# Shaping a Minibinder Against a DinB Family Protein

A phenylalanine on a helix near the target's N-terminus offered a broad aromatic face to a binder, beside a more polar stretch of arginines, histidines and a glutamate. The target was a DinB family protein from a Chloroflexota bacterium, and the binder had 87 residues. All structures and outcomes here were computed, and none was tested by experiment.

Target sequence: MGLKRKITEFVAGLFLERPTQDKSYAELAQQLEEAGQSIEARLSERKYTEFNHRVLTHIIGIECWGQSRLRVFLGDPFVQDEYNGYRPARDVPWDELVGQFASTRSETISLARGLNSASVAPDKTVLHNQLGSLSARAWLRYLQTHASREIMQVR

Starting binder: DDDDDDDEDGIGLLPLLFLLRMLKKIADISKKYGMPKSTAKKFLNEGYLDYIREQDEYVDFDSMNDKEMDKVVEKIAKKAVKKIKKQ

Backbone model:
């Protein structure tokens, strides 16, 4: 608890908070859009496999779960949950799942723009189950970098 | 020139929860094989990519415990060393 939590908070500070502390919500929305376009391009070059389906449902699950945490900054009550309940069903066809990624990223971008319009304070935080309390900007970077990292498993 | 400091996306191929383990591996490889840390990082990134490509099943990094992470980091490091020895 003590040492592992401190190490985790240090990593989140270095790789999520510091890179975003000087960025606007609008800039982060643009980065999400660009990263999303890159992911969609990679997906368009790949066909259904059970492996690829598992990767993409995980990406979507994390992002949808992250959207629920972003909504807490905008006034929703916090719910202690985790990403597995947000994953699309295993029987969703590949082409529909690819479309679901696009609509999921569009909603994340919309939420980032909502954070901008609401002028959400930079020191407000919402808990991440493993990484501790993160600012809204750190949450946006987490969702971008998680998806961009995990898409590298698609074959 | 100021462009070389944007290396976060290179490291961003590695999961955040593995990062401290991988930083230690970068330093160890750099020292052992007499190469810059940037070069050691490149080999470790290649080892990471080889590792995920060789798995029969999707690797859920977000569900791993510490023991599982350590085991995976060692496998990645072995692949990186294999690439170093081939050059």

In the starting model, binder L16 and L19 lay against that phenylalanine, target F15, while binder L20 met target I7 and V11. Binder I52 rested on target M152 and Q153, and binder Y58 sat among target F51, V55, H58 and Q153. Each mutant was made from the best design so far and compared with it.

## 1. I52V

All told, the I52V mutant was predicted to bind the target about as well as the start. Valine, one carbon smaller, gave up this helix 3 position's contact with target M152 but kept target Q153 and the backbone hydrogen bond to target R155. New contacts from binder L13 and L14 to target R149 may have compensated. The swap was not kept.

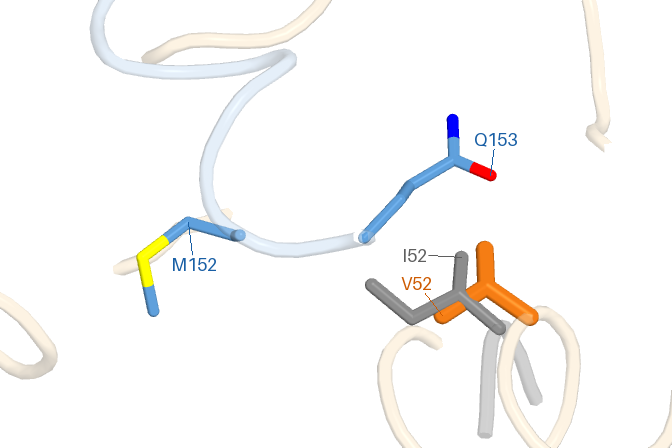
I52V beside target M152 and Q153, with the old side chain gray, the new one orange and target residues blue. The close-ups each come from a single predicted structure, whose polar contacts are dashed; the text follows the consensus of the predictions, so the two can differ.

## 2. L19I, F61E and D62S

It seemed from the prediction that L19I, F61E and D62S together were very unfavorable to binding. Binder L19 had touched target F15, binder F61 had grazed target E150, and binder D62 had hydrogen-bonded to target H58 and H146. The mutant could not be placed reliably and was dropped. A new carboxylate near target E150 may have been repelled, but no swap could be blamed individually.

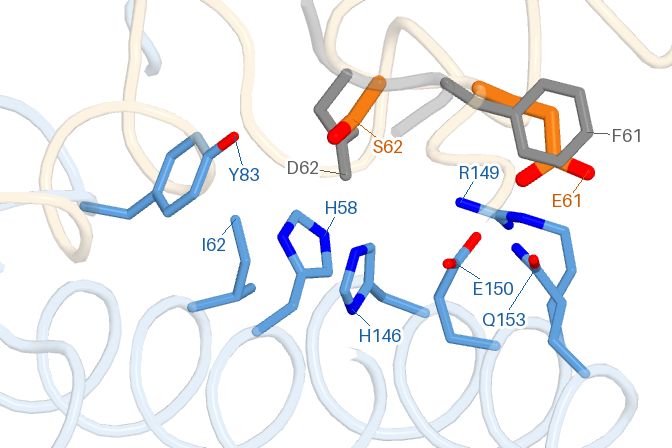
D62S and F61E laid onto the earlier design's pose, near target H58, H146, E150 and Q153.

## 3. I52Y

I52Y, applied to this binder, yielded a looser predicted binder of the target. Isoleucine had fitted against target M152 and Q153, whereas the tyrosine mutant had no dependable binding geometry. Since valine had been tolerated, the ring was plausibly too bulky. Isoleucine stayed.

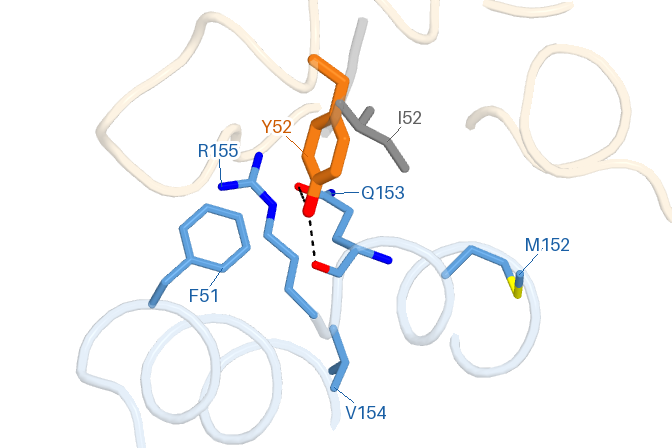
I52Y with target M152, Q153 and R155.

## 4. Y58F

For Y58F, the direction of predicted binding was upward. Removing the hydroxyl from this loop residue ended its hydrogen bonds to target H58 and E150, but the ring kept its neighbors and added target R54. Elsewhere, binder R53 gained a backbone hydrogen bond to target R155. A buried hydroxyl must repay the cost of leaving water, and in this setting it perhaps did not. This became the best design so far.

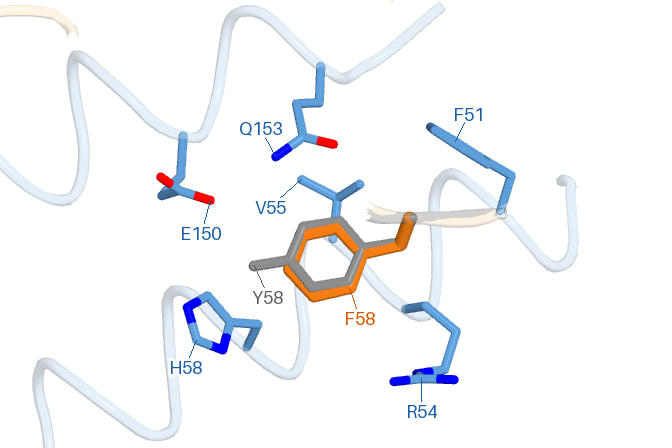
Y58F among target F51, R54, V55, H58, E150 and Q153.

## 5. L13N

All told, the L13N mutant was predicted to bind more weakly. Binder L13, in the loop before helix 2, had made a backbone hydrogen bond to target R149, and with asparagine the binder's placement became uncertain. A backbone bond does not require leucine, so that contact did not explain the loss. The swap was set aside.

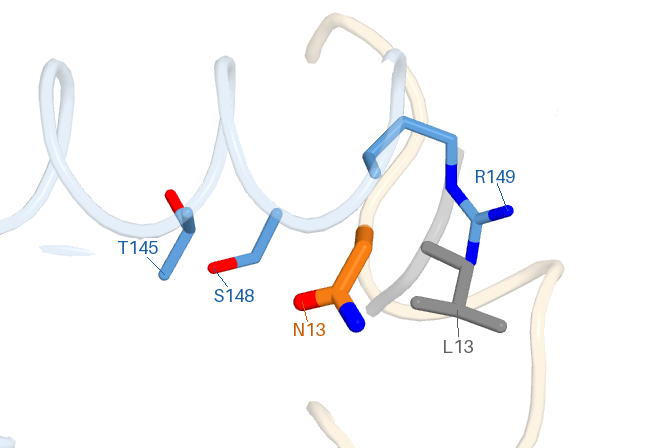
L13N near target T145, S148 and R149.

## 6. E57L

It seemed that E57L, placed in the best design so far, was strongly unfavorable to modelled binding. This loop glutamate had only brushed target F51, yet the mutant found no convincing position. So faint a contact could not account for the drop, though the loop's shape may have depended on a polar residue here. Glutamate was retained.

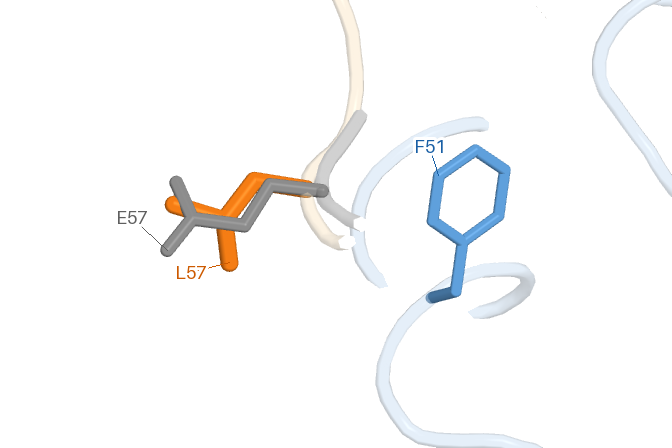
E57L beside target F51.

## 7. F58D

F58D yielded a far looser binder in the prediction. The ring had nestled among target F51, R54, V55, H58 and Q153, and without it no trustworthy complex emerged. Aspartate probably left that space unfilled while bringing negative charge close to target E150. The mutant was discarded.

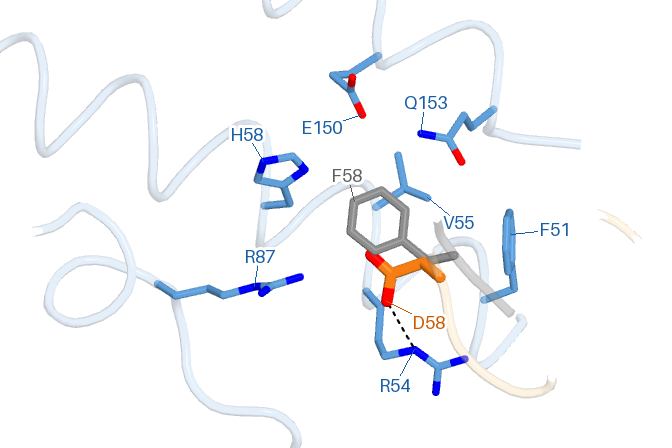
F58D with target F51, R54, V55, H58, E150 and Q153.

## 8. R53D

With R53D, computed binding went downward. Binder R53, in helix 3, had engaged target R155 through a backbone hydrogen bond. An acid near that arginine might look attractive, but the mutant's docking was unresolved. Aspartate is a poor helix former and may have disturbed the local backbone. Arginine stayed.

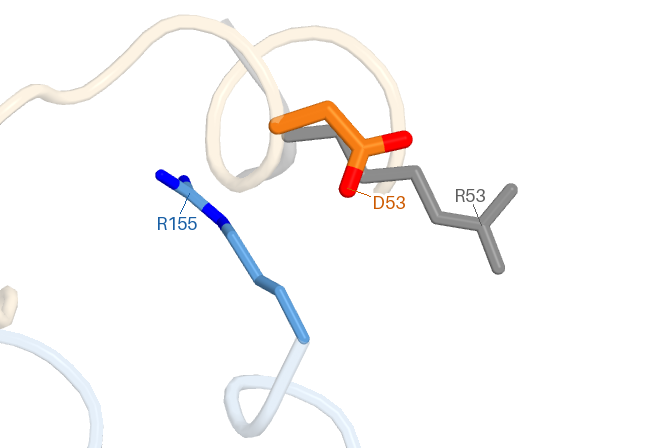
R53D beside target R155.

## 9. I52L, R53V and F61W

All told, the mutant carrying I52L, R53V and F61W was expected to bind far more weakly. Binder I52 and R53 had both bonded to target R155, while binder F61 lay at the edge of target E150 and Q153. No reliable arrangement remained. Altered branching in the helix or the larger loop ring could have been responsible, and none of the swaps was kept.

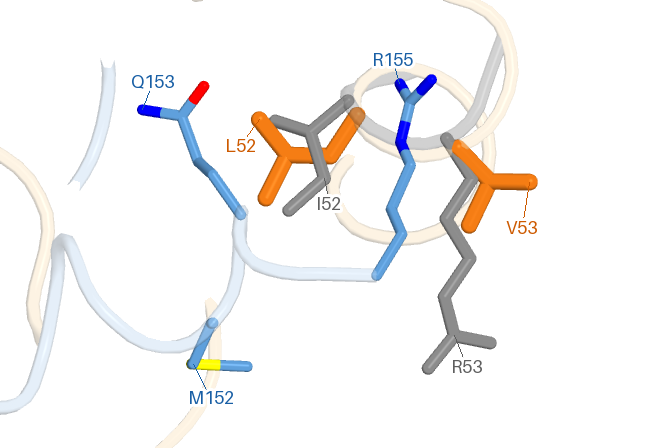
I52L and R53V near target M152, Q153 and R155.

## 10. D60G

It seemed that D60G was highly unfavorable to predicted binding. This loop aspartate had formed a hydrogen bond with target Y83 and a salt bridge with target R87. Glycine has no side chain for such bonds and makes a backbone more flexible, which may be why the binder had no settled placement. The swap was dropped.

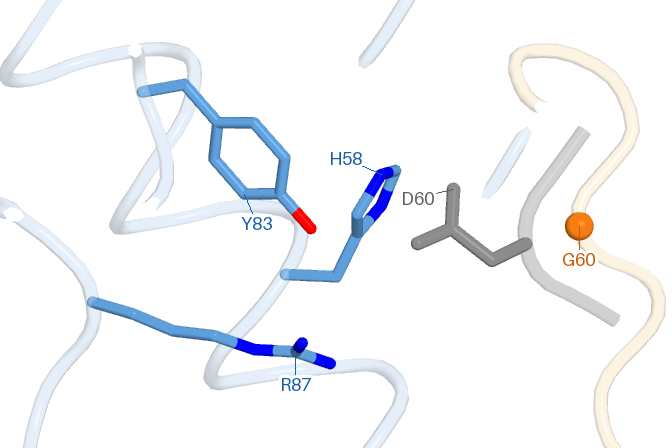
D60G with target H58, Y83 and R87.

## 11. E8Q, R53P and D62I

E8Q, R53P and D62I, applied together, yielded a much looser modelled binder. Binder E8 had paired with target R141, binder R53 had bonded to target R155, and binder D62 to target H58 and H146. The new complex was too uncertain to read. Losing two carboxylates and putting proline in a helix were both plausible causes, but could not be separated. None went forward.

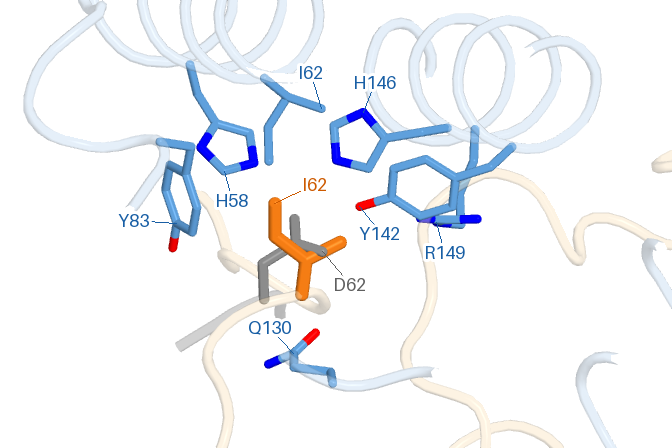
D62I laid onto the earlier design's pose, near target H58, Y83, Q130 and H146.

## 12. E8D

For E8D, predicted binding moved in no clear direction. The shorter acid in helix 1 kept the salt bridge to target R141 while losing the packing against it, suggesting that side-chain length mattered little here. Glutamate remained.

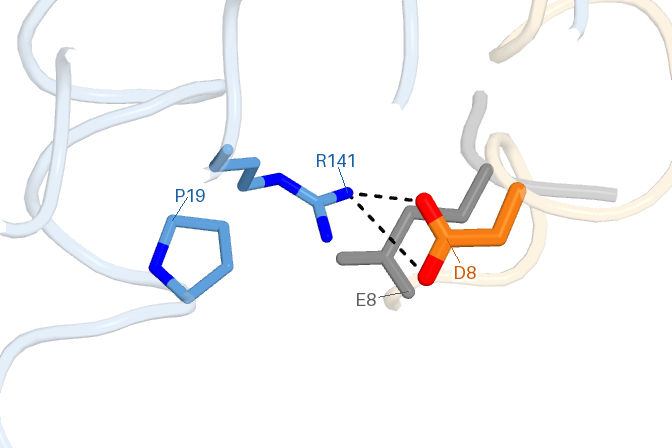
E8D near target P19 and R141.

## 13. L19Q

All told, the L19Q mutant was predicted to bind far more strongly. Glutamine in helix 2 lay against target F15 as leucine had, while binder I11 gained contact with that ring and binder L23 lost it. These small changes did not explain so large a gain. Possibly glutamine's methylenes covered the ring while its amide stayed in water. This became the best design so far, carrying Y58F and L19Q.

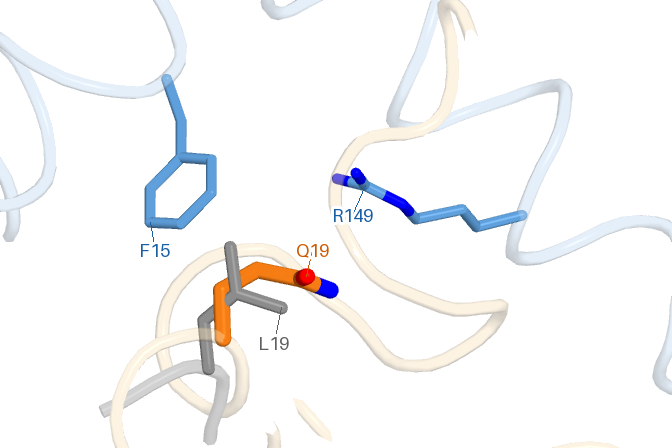
L19Q with target F15 and R149.

## 14. L49Q, D50E and F58Y

It seemed that L49Q, D50E and F58Y were jointly very unfavorable to computed binding. In helix 3, binder position 49 lost its faint touch on target M152, and position 50 had no lasting contact before or after. Tyrosine restored the hydrogen bonds to target H58 and E150, but binder I52 came away from target M152 and Q153, and binder I11 from target F15. The lost packing may have outweighed the regained bonds. The set was rejected.

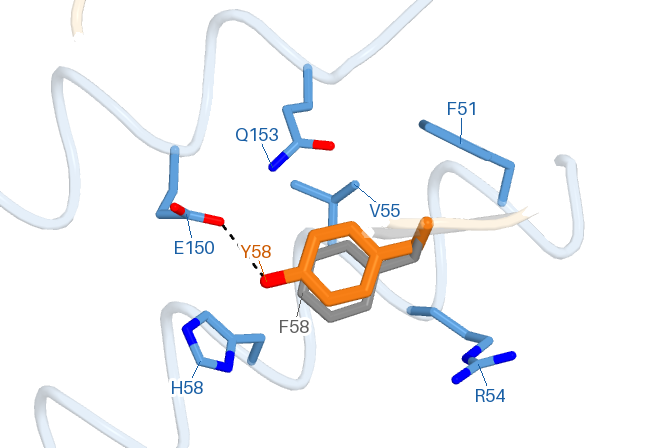
F58Y among target F51, R54, V55, H58, E150 and Q153.

## 15. L13N

L13N, now applied to the binder carrying Q19, yielded a far looser predicted binder. Leucine had skimmed target R149 and M152, whereas asparagine held no consistent contact. Binder I11, L14 and L17 also lost contacts with target F15, R149 and Q130, respectively, suggesting that the whole segment had been unsettled. The mutant was not kept.

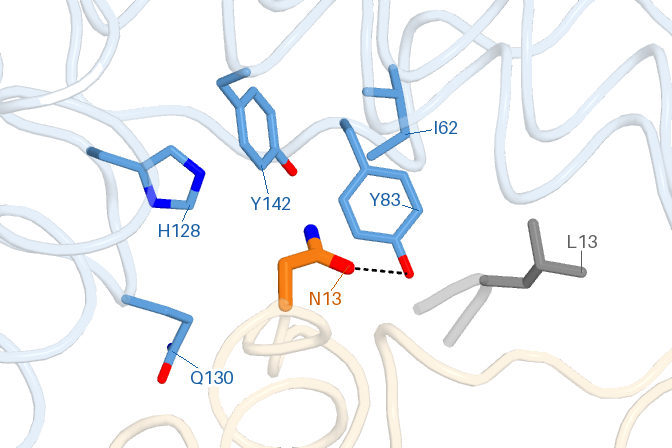
L13N with the old binder laid onto the new pose, showing target I62, Y83, H128, Q130 and Y142.

## 16. L13N, L16P and F58Y

With L13N, L16P and F58Y together, predicted binding went upward. The binder shifted on the target, and its N13 now rested against target T145 and R149, with a backbone hydrogen bond to the latter. Binder P16 kept leucine's contacts with target V11, F15, L16 and L131 and added target A12. Binder Y58 again hydrogen-bonded to target H58 and E150, and binder L14 and P15 settled against target R149.

Proline is well tolerated at the start of a helix, and here it may have reset the preceding loop so that asparagine fitted. No swap could take sole credit, but L13N had twice lowered predicted binding alone, so context appeared to matter. All three entered the best design so far.

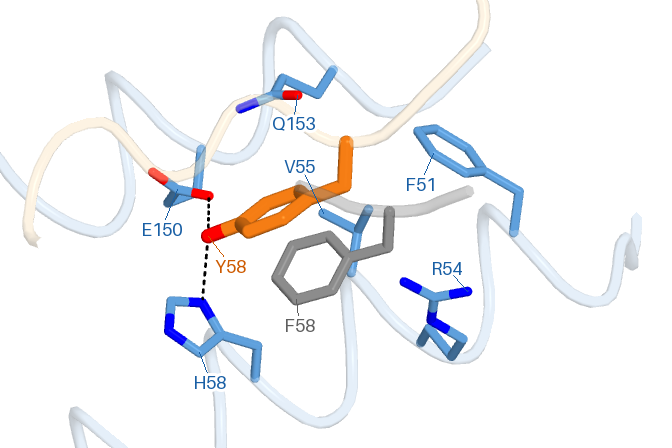
F58Y beside target F51, V55, H58, E150 and Q153.

## 17. P15T

All told, the P15T mutant was predicted to bind much as before. The loop proline had leaned on target R149, which threonine only grazed. That single contact was apparently dispensable, but the swap brought no gain and was not kept.

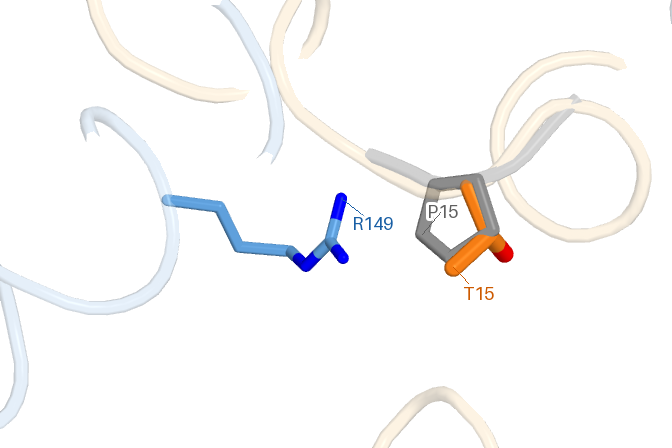
P15T beside target R149.

## The resulting design

Mutant 16 was the overall best, with far better predicted binding than the start. It differed by L13N, L16P and L19Q, since binder position 58 had returned to tyrosine.

Final binder: DDDDDDDEDGIGNLPPLFQLRMLKKIADISKKYGMPKSTAKKFLNEGYLDYIREQDEYVDFDSMNDKEMDKVVEKIAKKAVKKIKKQ

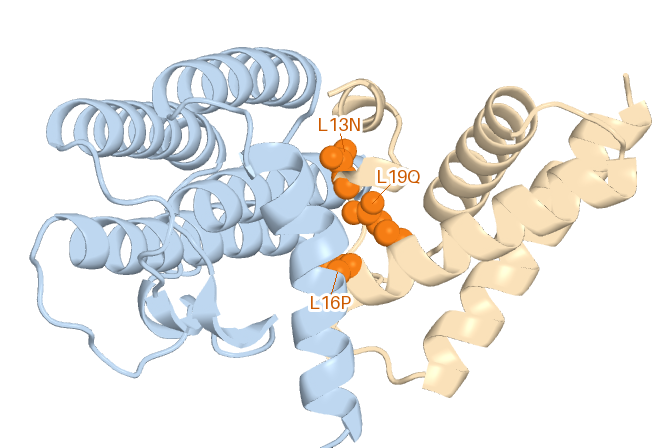
The whole final complex, with the target pale blue, the binder pale orange and side chains that differ from the start as orange spheres.

## What this target wanted

Over target V11 and F15, the predictions favored a mostly nonpolar helix face made of binder P16, L17, L20 and L23, with glutamine at 19, the most beneficial single swap. Binder loop residues 13 to 15 lay along target R149. Asparagine at 13 was favored only alongside L16P and F58Y, while 15 accepted proline or threonine.

Near target F51, V55 and Q153, the predictions favored an aromatic ring at binder 58, phenylalanine or tyrosine depending on context. Binder 52 suited a compact branched side chain, isoleucine or valine, with backbone hydrogen bonds to target Q153 and R155 close by. Acids completed the final interface, binder D62 pairing with target R149 and binder D66 with target K4.

The binder changes that the predictions argued against were aspartate at 53 or 58, tyrosine at 52, leucine at 57, glycine at 60, and asparagine introduced alone at 13.